The starting design is a 90-residue helical minibinder that lies along the N-terminal stretch of its target, a bacterial DNA methylase. All structures and binding effects described here come from computation, not from measurement.

Target sequence: MPRRKIIPYNPALKELARKLRNNATKAERVLWHSLSGKQCFGYDFHRQKPIGNYIVDFFCQELMLAIEVDGVSHNQESVQIKDRQKEEFLNSIGIDVLRFQDSDIYPENRDALRAIEEYVIEFEKINKIDTPPTPSQEGTINFSAKSSNHIKK

Starting binder: SKLSEAEREALRKKYKAEIRPMLAYLKSILEQAGPDPEDDPLYAELYEFQGKVNDPDISPEDLAILKQMVKDNIAFGEKLLAEKRAREAQ

Structure prediction before any mutation:
């Protein structure tokens, strides 16, 4: 497991992050239903996490992974420039970004979940985390039956 | 060109001694302000900071950053507590 680093952030973002957490979009609520409670292979996600001068929609420090869900305004050039600047900053401090549209998440679309699962599998392979034999699909309807072995580290 | 290992260890101990009472104070503020210990990001950060201050290998530079983050969370927690007390005084 990578050593947990301190990731500082602008404290002025605290109030906005709390407001965003309380006013989640439908796509954010649907995805959170699948990520919360360590349902993603035992990894602990947080929502509306301040990092530097940005707030990311979902973040897991153990994976060094940020997840961004794009809204309707994503098509504007000014929004796309800000998205690139944010992603460049996150990458510069070792954070990978997965970006989804609402249509990747609902209605009944599992594309986002599949991409997150693939990221976790590749992450564990790269970091040589032993994965136990794949268990039966024990109530994990949102992710594959394959369980994470990350707690051994 | 920088501090010796002995000087770095002394600085590490100094920062930890400063941060621990600040964390105890932050905890008491959060208990009064009312956020849920099991769900609120301020409590999640408190637990993270407690773990970091107990890491024997944490650098003095990281401890300086940590101290500032604890100060920021104390300020924000005090704001939340003041807002709660103002609502209760209505």
């Amino acid at each position: 497991m990578p050593r947990r680093k301190i990731i500082p952030y602008n404290p002025a973002l605290k109030e906005l992050a709390r407001k965003l957490r309380n006013n989640a979009t439908k796509a954010e609520r649907v995805l959170w239903h699948s990520l919360s409670g360590k349902q993603c292979f035992g990894y602990d996600f947080h929502r509306q996490k301040p990092i530097g001068n940005y707030i990311v929609d979902f973040f897991c420090q153990e994976l060094m992974l940020a997840i961004e869900v794009d809204g309707v305004s994503h098509n504007q050039e000014s929004v796309q420039i800000k998205d690139r600047q944010k992603e460049e900053f996150l990458n510069s401090i070792g954070i990978d970004v997965l970006r989804f549209q609402d249509s990747d998440i609902y209605p009944e679309n599992r594309d986002a979940l599949r991409a997150i699962e693939e990221y976790v599998i590749e992450f564990e392979k790269i970091n040589k985390i032993d994965t136990p034999p794949t268990p039966s699909q024990e109530g994990t309807i949102n992710f594959s039956a394959k369980s994470s072995n990350h707690i051994k580290k | 060109s920088k501090l010796s290992e002995a000087e770095r260890e002394a600085l590490r101990k100094k920062y930890k001694a400063e941060i621990r009472p600040m964390l105890a104070y932050l905890k008491s503020i959060l208990e009064q302000a009312g956020p849920d210990p099991e769900d609120d990001p301020l409590y999640a950060e408190l637990y993270e900071f407690q773990g970091k201050v107990n890491d024997p290998d944490i650098s003095p530079e990281d401890l300086a950053i940590l101290k500032q983050m604890v100060k920021d969370n104390i300020a924000f927690g005090e704001k939340l507590l003041a807002e709660k007390r103002a609502r209760e005084a209505q």

The binder's second and third helices form most of the interface. Its Lys52, Asp62, Ile65, Leu66 and Met69 cover a nonpolar strip made by target Ile6, Pro8 and Tyr9, while its Phe76 rests against a target helix. Binder carboxylates pair with target Arg3, Lys14, Arg18 and Arg21. Each trial makes replacements in the parent sequence, meaning the best binder so far.

## Trial 1

The replacements are Lys52→Tyr + Asn73→Ser + Phe76→Asp. In the parent sequence, Lys52 touches target Ile6, Asn73 hydrogen-bonds to target Lys14, and Phe76 covers target Lys14, Glu15 and Arg18. With these applied, predicted binding is greatly reduced.

Tyr52 adds hydrogen bonds to target Gln61 and the target Lys5 backbone, and Ser73 and Asp76 both engage target Lys14. Losing the ring at 76 may outweigh these gains, though simultaneous changes cannot be separated.

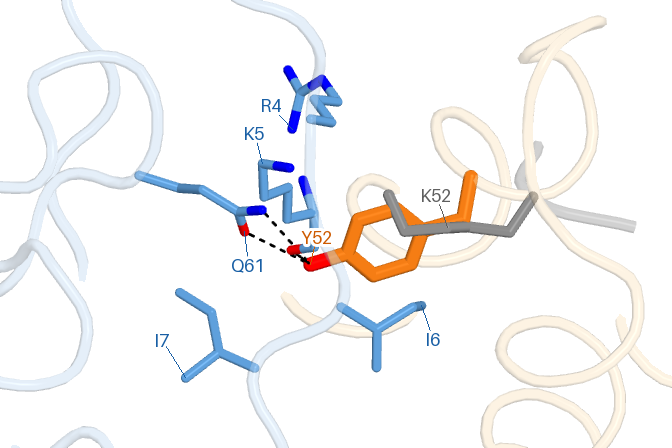
Lys52→Tyr beside target Arg4, Lys5, Ile6 and Gln61, with the old side chain gray, the new one orange and target residues blue. Each close-up shows one of several predicted models, with close polar atoms joined by dashes; the text goes by what most predictions agree on, which may be fewer bonds.

## Trial 2

Asp40→Val + Pro41→Trp + Asp72→Val alters a salt bridge to target Arg18 and contacts with target Arg21 and Pro11, respectively. In this variant, the modelled interaction is much weaker.

No reliable bound arrangement emerges. Removing carboxylates plausibly suits this basic surface poorly, and tryptophan may be hard to accommodate.

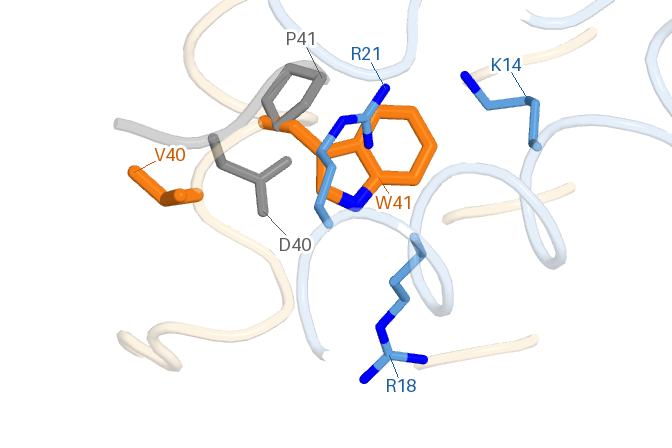
Pro41→Trp + Asp40→Val near target Lys14, Arg18 and Arg21.

## Trial 3

Next comes Lys52→Asn + Met69→Glu + Asn73→Glu. Lys52 meets target Ile6, Met69 lies on target Pro8 and Tyr9, and Asn73 bonds to target Lys14. As far as predicted binding goes, the combination is strongly detrimental.

The binder's placement becomes uncertain. One likely cost is putting a charge, which prefers water, where methionine covered nonpolar rings.

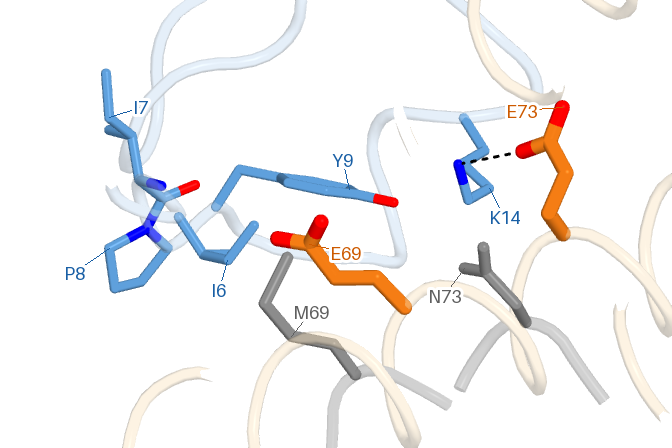
Met69→Glu + Asn73→Glu with target Pro8, Tyr9 and Lys14.

## Trial 4

Lys52→Glu + Asp62→Ile + Phe76→Arg changes neighbours of target Ile6 and the ring lying on the target helix. Together, these changes sharply decrease the binder's computed affinity.

The model is too uncertain to supply contacts, but arginine at 76 could be repelled by target Lys14 and Arg18.

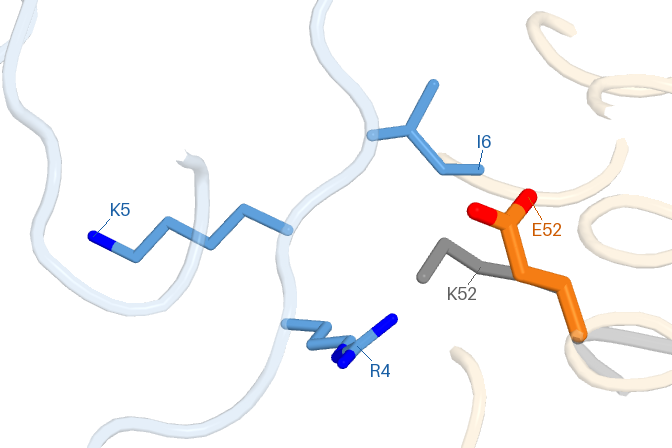
Lys52→Glu, overlaid on the parent's pose, beside target Arg4, Lys5 and Ile6.

## Trial 5

Under evaluation is Asp39→Glu + Asp62→Trp + Met69→Ile. Asp39 pairs with target Arg21, Asp62 touches target Ile6, and Met69 covers target Pro8 and Tyr9. The result is predicted to be a far looser binder than the parent sequence.

No dependable complex is found. Bulky tryptophan or branched isoleucine may fit the strip badly, since hydrophobic side chains still need a matching shape.

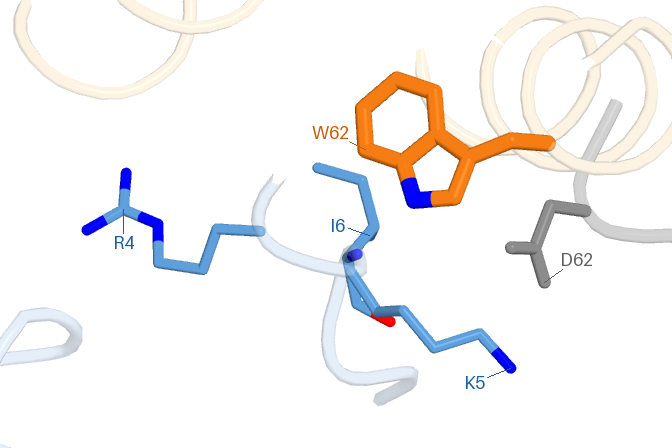
Asp62→Trp near target Arg4, Lys5 and Ile6.

## Trial 6

In Asp55→Glu + Phe76→Tyr + Lys79→Arg, the outgoing Asp55 pairs with target Arg3, Phe76 covers the target helix, and Lys79 pairs with target Glu15. With these applied, predicted binding is roughly maintained, and the starting design remains the parent sequence.

The salt bridges survive, while Tyr76 rests on target Lys14 and hydrogen-bonds to target Glu15 and Arg18. Preserving the charges and the ring probably explains the tolerance.

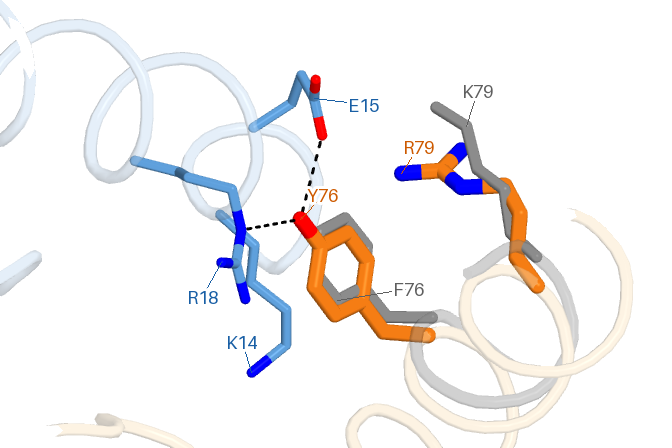
Phe76→Tyr + Lys79→Arg with target Lys14, Glu15 and Arg18.

## Trial 7

The replacements are Pro41→Glu + Gly51→Arg + Lys79→Arg. Pro41 touches target Arg21, Gly51 has no consistent partner, and Lys79 pairs with target Glu15. In this variant, the computed interaction is strengthened, and all three replacements enter the parent sequence.

Glu41 nestles against target Arg21, His46 and Arg47, hydrogen-bonding to that histidine and the target Arg47 backbone. Binder Asp40 switches its salt bridge from target Arg18 to Arg47. Neither new arginine holds a lasting contact, so Glu41 is the likeliest contributor, although it is not tested alone.

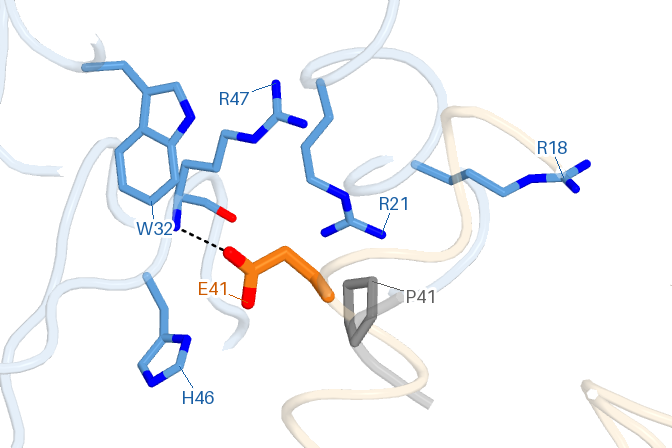
Pro41→Glu among target Arg21, Trp32, His46 and Arg47.

## Trial 8

Ile58→Phe + Ile65→Tyr + Leu80→Phe introduces aromatic rings. Ile58 grazes target Ile6, Ile65 sits on target Ile6 and Pro8, and Leu80 just reaches target Arg18. For predicted binding, the set is highly detrimental.

Each ring finds target surface, but Asp40's salt bridge and Glu41's hydrogen bond to target Arg47 disappear, as does Lys52's contact with target Ile6. The added bulk may shift the binder off its existing anchors.

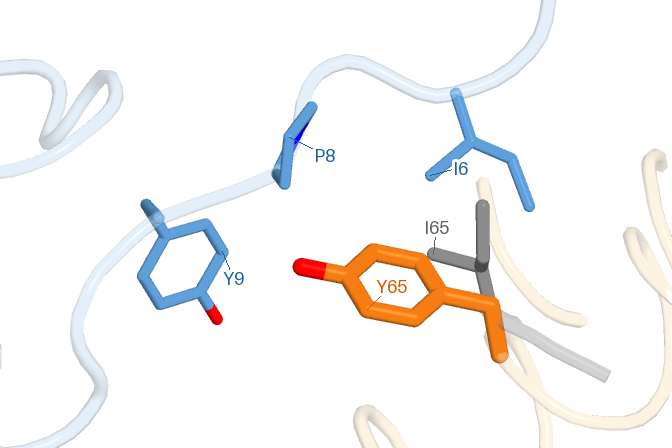
Ile65→Tyr beside target Ile6, Pro8 and Tyr9.

## Trial 9

Next is Glu41→Met + Leu42→Glu + Asn73→Val. Glu41 bonds to target His46 and Arg47, Leu42 brushes target Lys14, and Asn73 bonds to target Tyr9 and Lys14. These changes decrease the binder's expected affinity.

Glu42 gains a salt bridge to target Lys14, and Met41 still touches target Arg21 and His46. However, the hydrogen bonds from 41 and 73 are gone, which probably costs more than the new pairing returns.

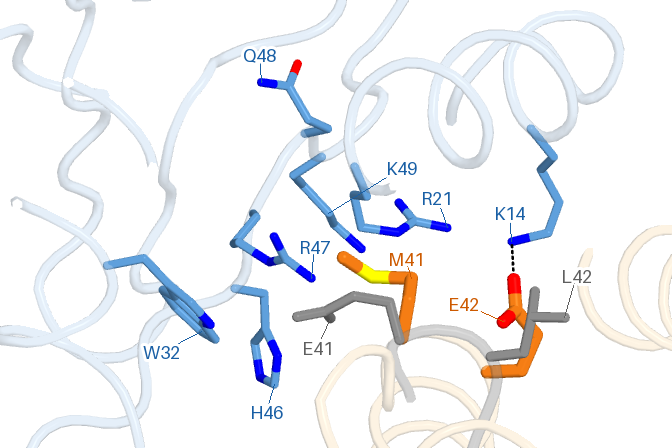
Glu41→Met + Leu42→Glu with target Lys14, Arg21, His46 and Arg47.

## Trial 10

This trial evaluates Leu42→Asp + Glu45→Lys + Lys52→Glu. Leu42 lies at the edge of target Lys14, Glu45 bonds to target Tyr9 and Lys14, and Lys52 meets target Ile6. The resulting binder is modelled as far looser than the parent sequence.

Its position on the target is unresolved. Charge reversal at 45 is a reasonable suspect, since it would set lysine against lysine.

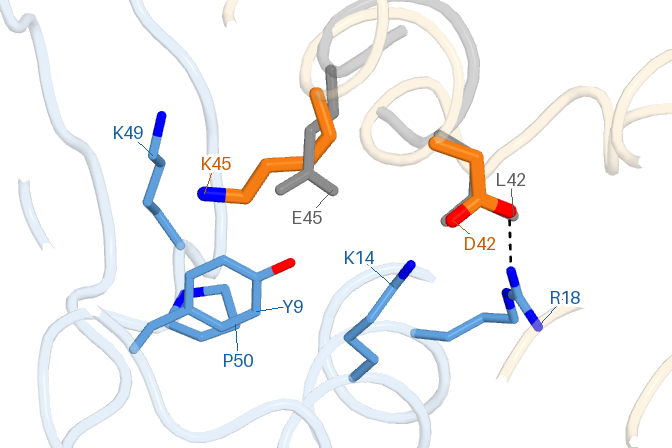
Glu45→Lys + Leu42→Asp near target Tyr9, Lys14 and Arg18.

## Trial 11

Glu41→Tyr + Met69→Tyr + Phe76→Asp changes the residues facing, respectively, target His46 and Arg47, the nonpolar strip, and target Lys14 and Glu15. With these applied, binding is expected to fall steeply.

There is no trustworthy structure to inspect. Asp76 also appears in trial 1, which casts suspicion on it, but losing Glu41 or crowding position 69 could matter as much.

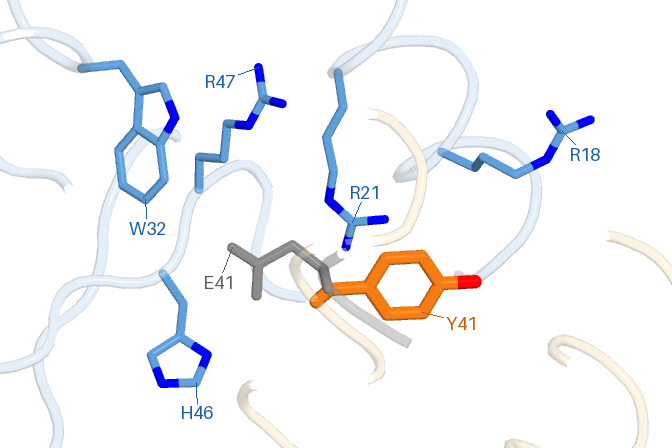
Glu41→Tyr among target Arg21, Trp32, His46 and Arg47.

## Trial 12

The replacements are Glu38→Trp + Glu41→Gln + Ile65→Phe. Glu38 touches target Asn22, Glu41 bonds to target His46 and Arg47, and Ile65 covers target Ile6 and Pro8. In this variant, the predicted interaction is weakened.

Gln41 keeps the bond to target His46 but loses target Arg47, suggesting that an amide only partly substitutes for the carboxylate. Phe65 additionally reaches target Arg4, while binder Met69 loses target Pro8, perhaps through crowding.

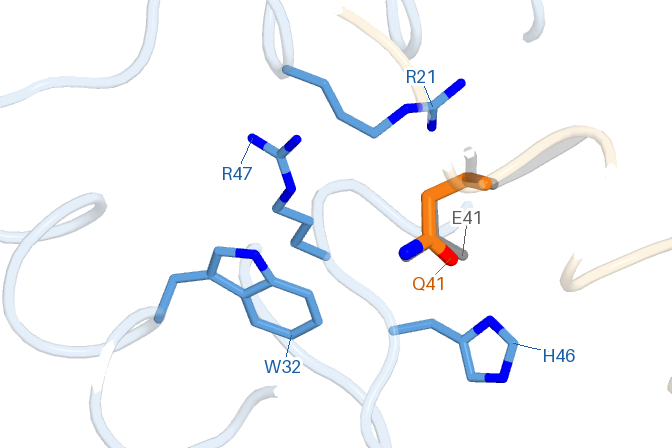
Glu41→Gln beside target Arg21, Trp32, His46 and Arg47.

## Trial 13

In Glu41→Asp + Lys52→Glu + Leu80→Lys, the outgoing Glu41 contacts target Arg21, His46 and Arg47, Lys52 meets target Ile6, and Leu80 skims target Arg18. As far as computed binding goes, the combination is severely detrimental.

Asp41 hardly reaches its partners, suggesting that length matters as well as charge. Glu52 still touches target Ile6. Lys80 pairs with target Glu15 but brings positive charge close to target Arg18.

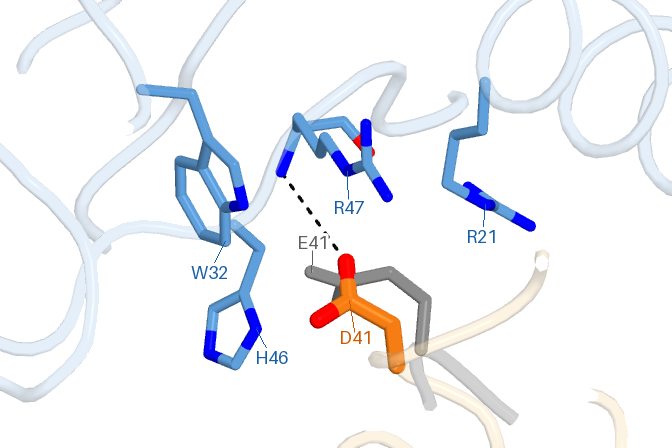
Glu41→Asp with target Arg21, Trp32, His46 and Arg47.

## Trial 14

Next comes Glu41→Leu + Ile65→Trp + Phe76→Gln. Glu41 engages target His46 and Arg47, Ile65 lies on target Ile6 and Pro8, and Phe76 covers target Lys14 and Glu15. These changes greatly decrease the binder's predicted affinity.

No convincing binding mode appears. Possible causes include leucine's inability to form side-chain hydrogen bonds, excess bulk at 65 and the missing ring at 76.

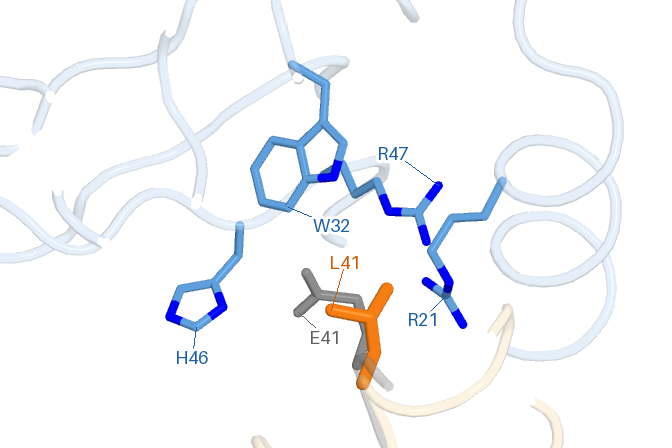
Glu41→Leu, overlaid on the parent's pose, near target Arg21, His46 and Arg47.

## Trial 15

Under evaluation is Glu38→Val + Lys52→Tyr + Phe76→Tyr. Glu38 touches target Asn22, Lys52 meets target Ile6, and Phe76 rests on target Lys14 and Glu15. The result is predicted to bind more tightly than the parent sequence and replaces it.

Tyr52 lies against target Arg4 and Ile6 and hydrogen-bonds to target Gln61 and the target Lys5 backbone. Tyr76 retains the ring's packing and adds bonds to target Glu15 and Arg18, while Val38 makes no persistent contact. The tyrosines plausibly help by combining packing with hydrogen bonding. Each appeared earlier without a gain, in trials 1 and 6, so a group's outcome is no verdict on each member.

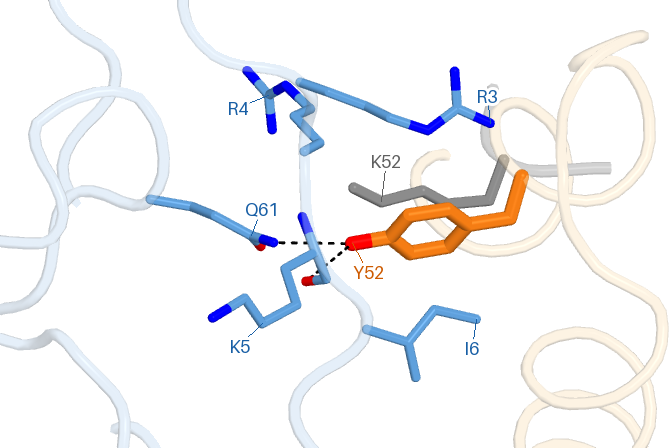
Lys52→Tyr among target Arg4, Lys5, Ile6 and Gln61.

## What the target wants

The best design overall comes from trial 15 and carries Glu38→Val + Pro41→Glu + Gly51→Arg + Lys52→Tyr + Phe76→Tyr + Lys79→Arg.

Final binder: SKLSEAEREALRKKYKAEIRPMLAYLKSILEQAGPDPVDDELYAELYEFQRYVNDPDISPEDLAILKQMVKDNIAYGERLLAEKRAREAQ

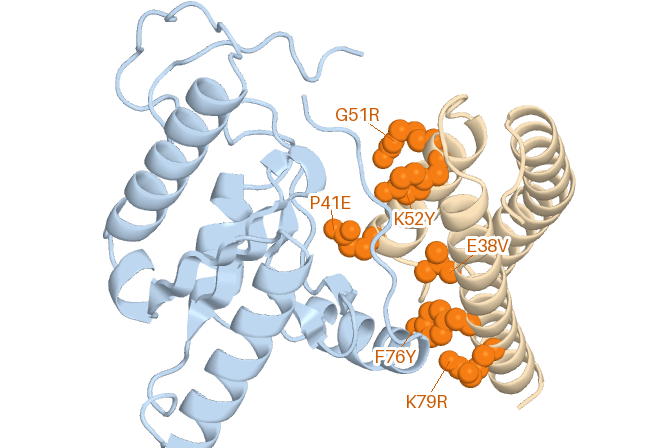
The whole final complex, with the target pale blue, the binder pale orange and side chains that differ from the start as orange spheres.

The predictions favor acidic binder residues facing the target's basic ones: Asp39 with target Arg21, Asp40 with target Arg47, Glu45 with target Lys14, Glu48 with target Arg4, and Asp55 with target Arg3. At binder position 41 they favor glutamate, which appears to have the reach and chemistry for target His46 and Arg47. Every variant replacing it fares worse, though always alongside other changes.

Along the nonpolar strip, they favor the binder's moderately sized Ile65 and Met69, with Asn73 hydrogen-bonding nearby. Tyrosines at 52 and 76 suit sites offering both packing surface and polar partners. Binder Val38, Arg51 and Arg79 may simply be passengers, and Arg51 even sits near the like charge of target Arg4.

The predictions disfavor combinations that put aromatic bulk at 65, replace Met69, remove the ring at 76, reverse the charge at 45 or place glutamate at 52. New contacts seem to help most when the existing anchors stay in place.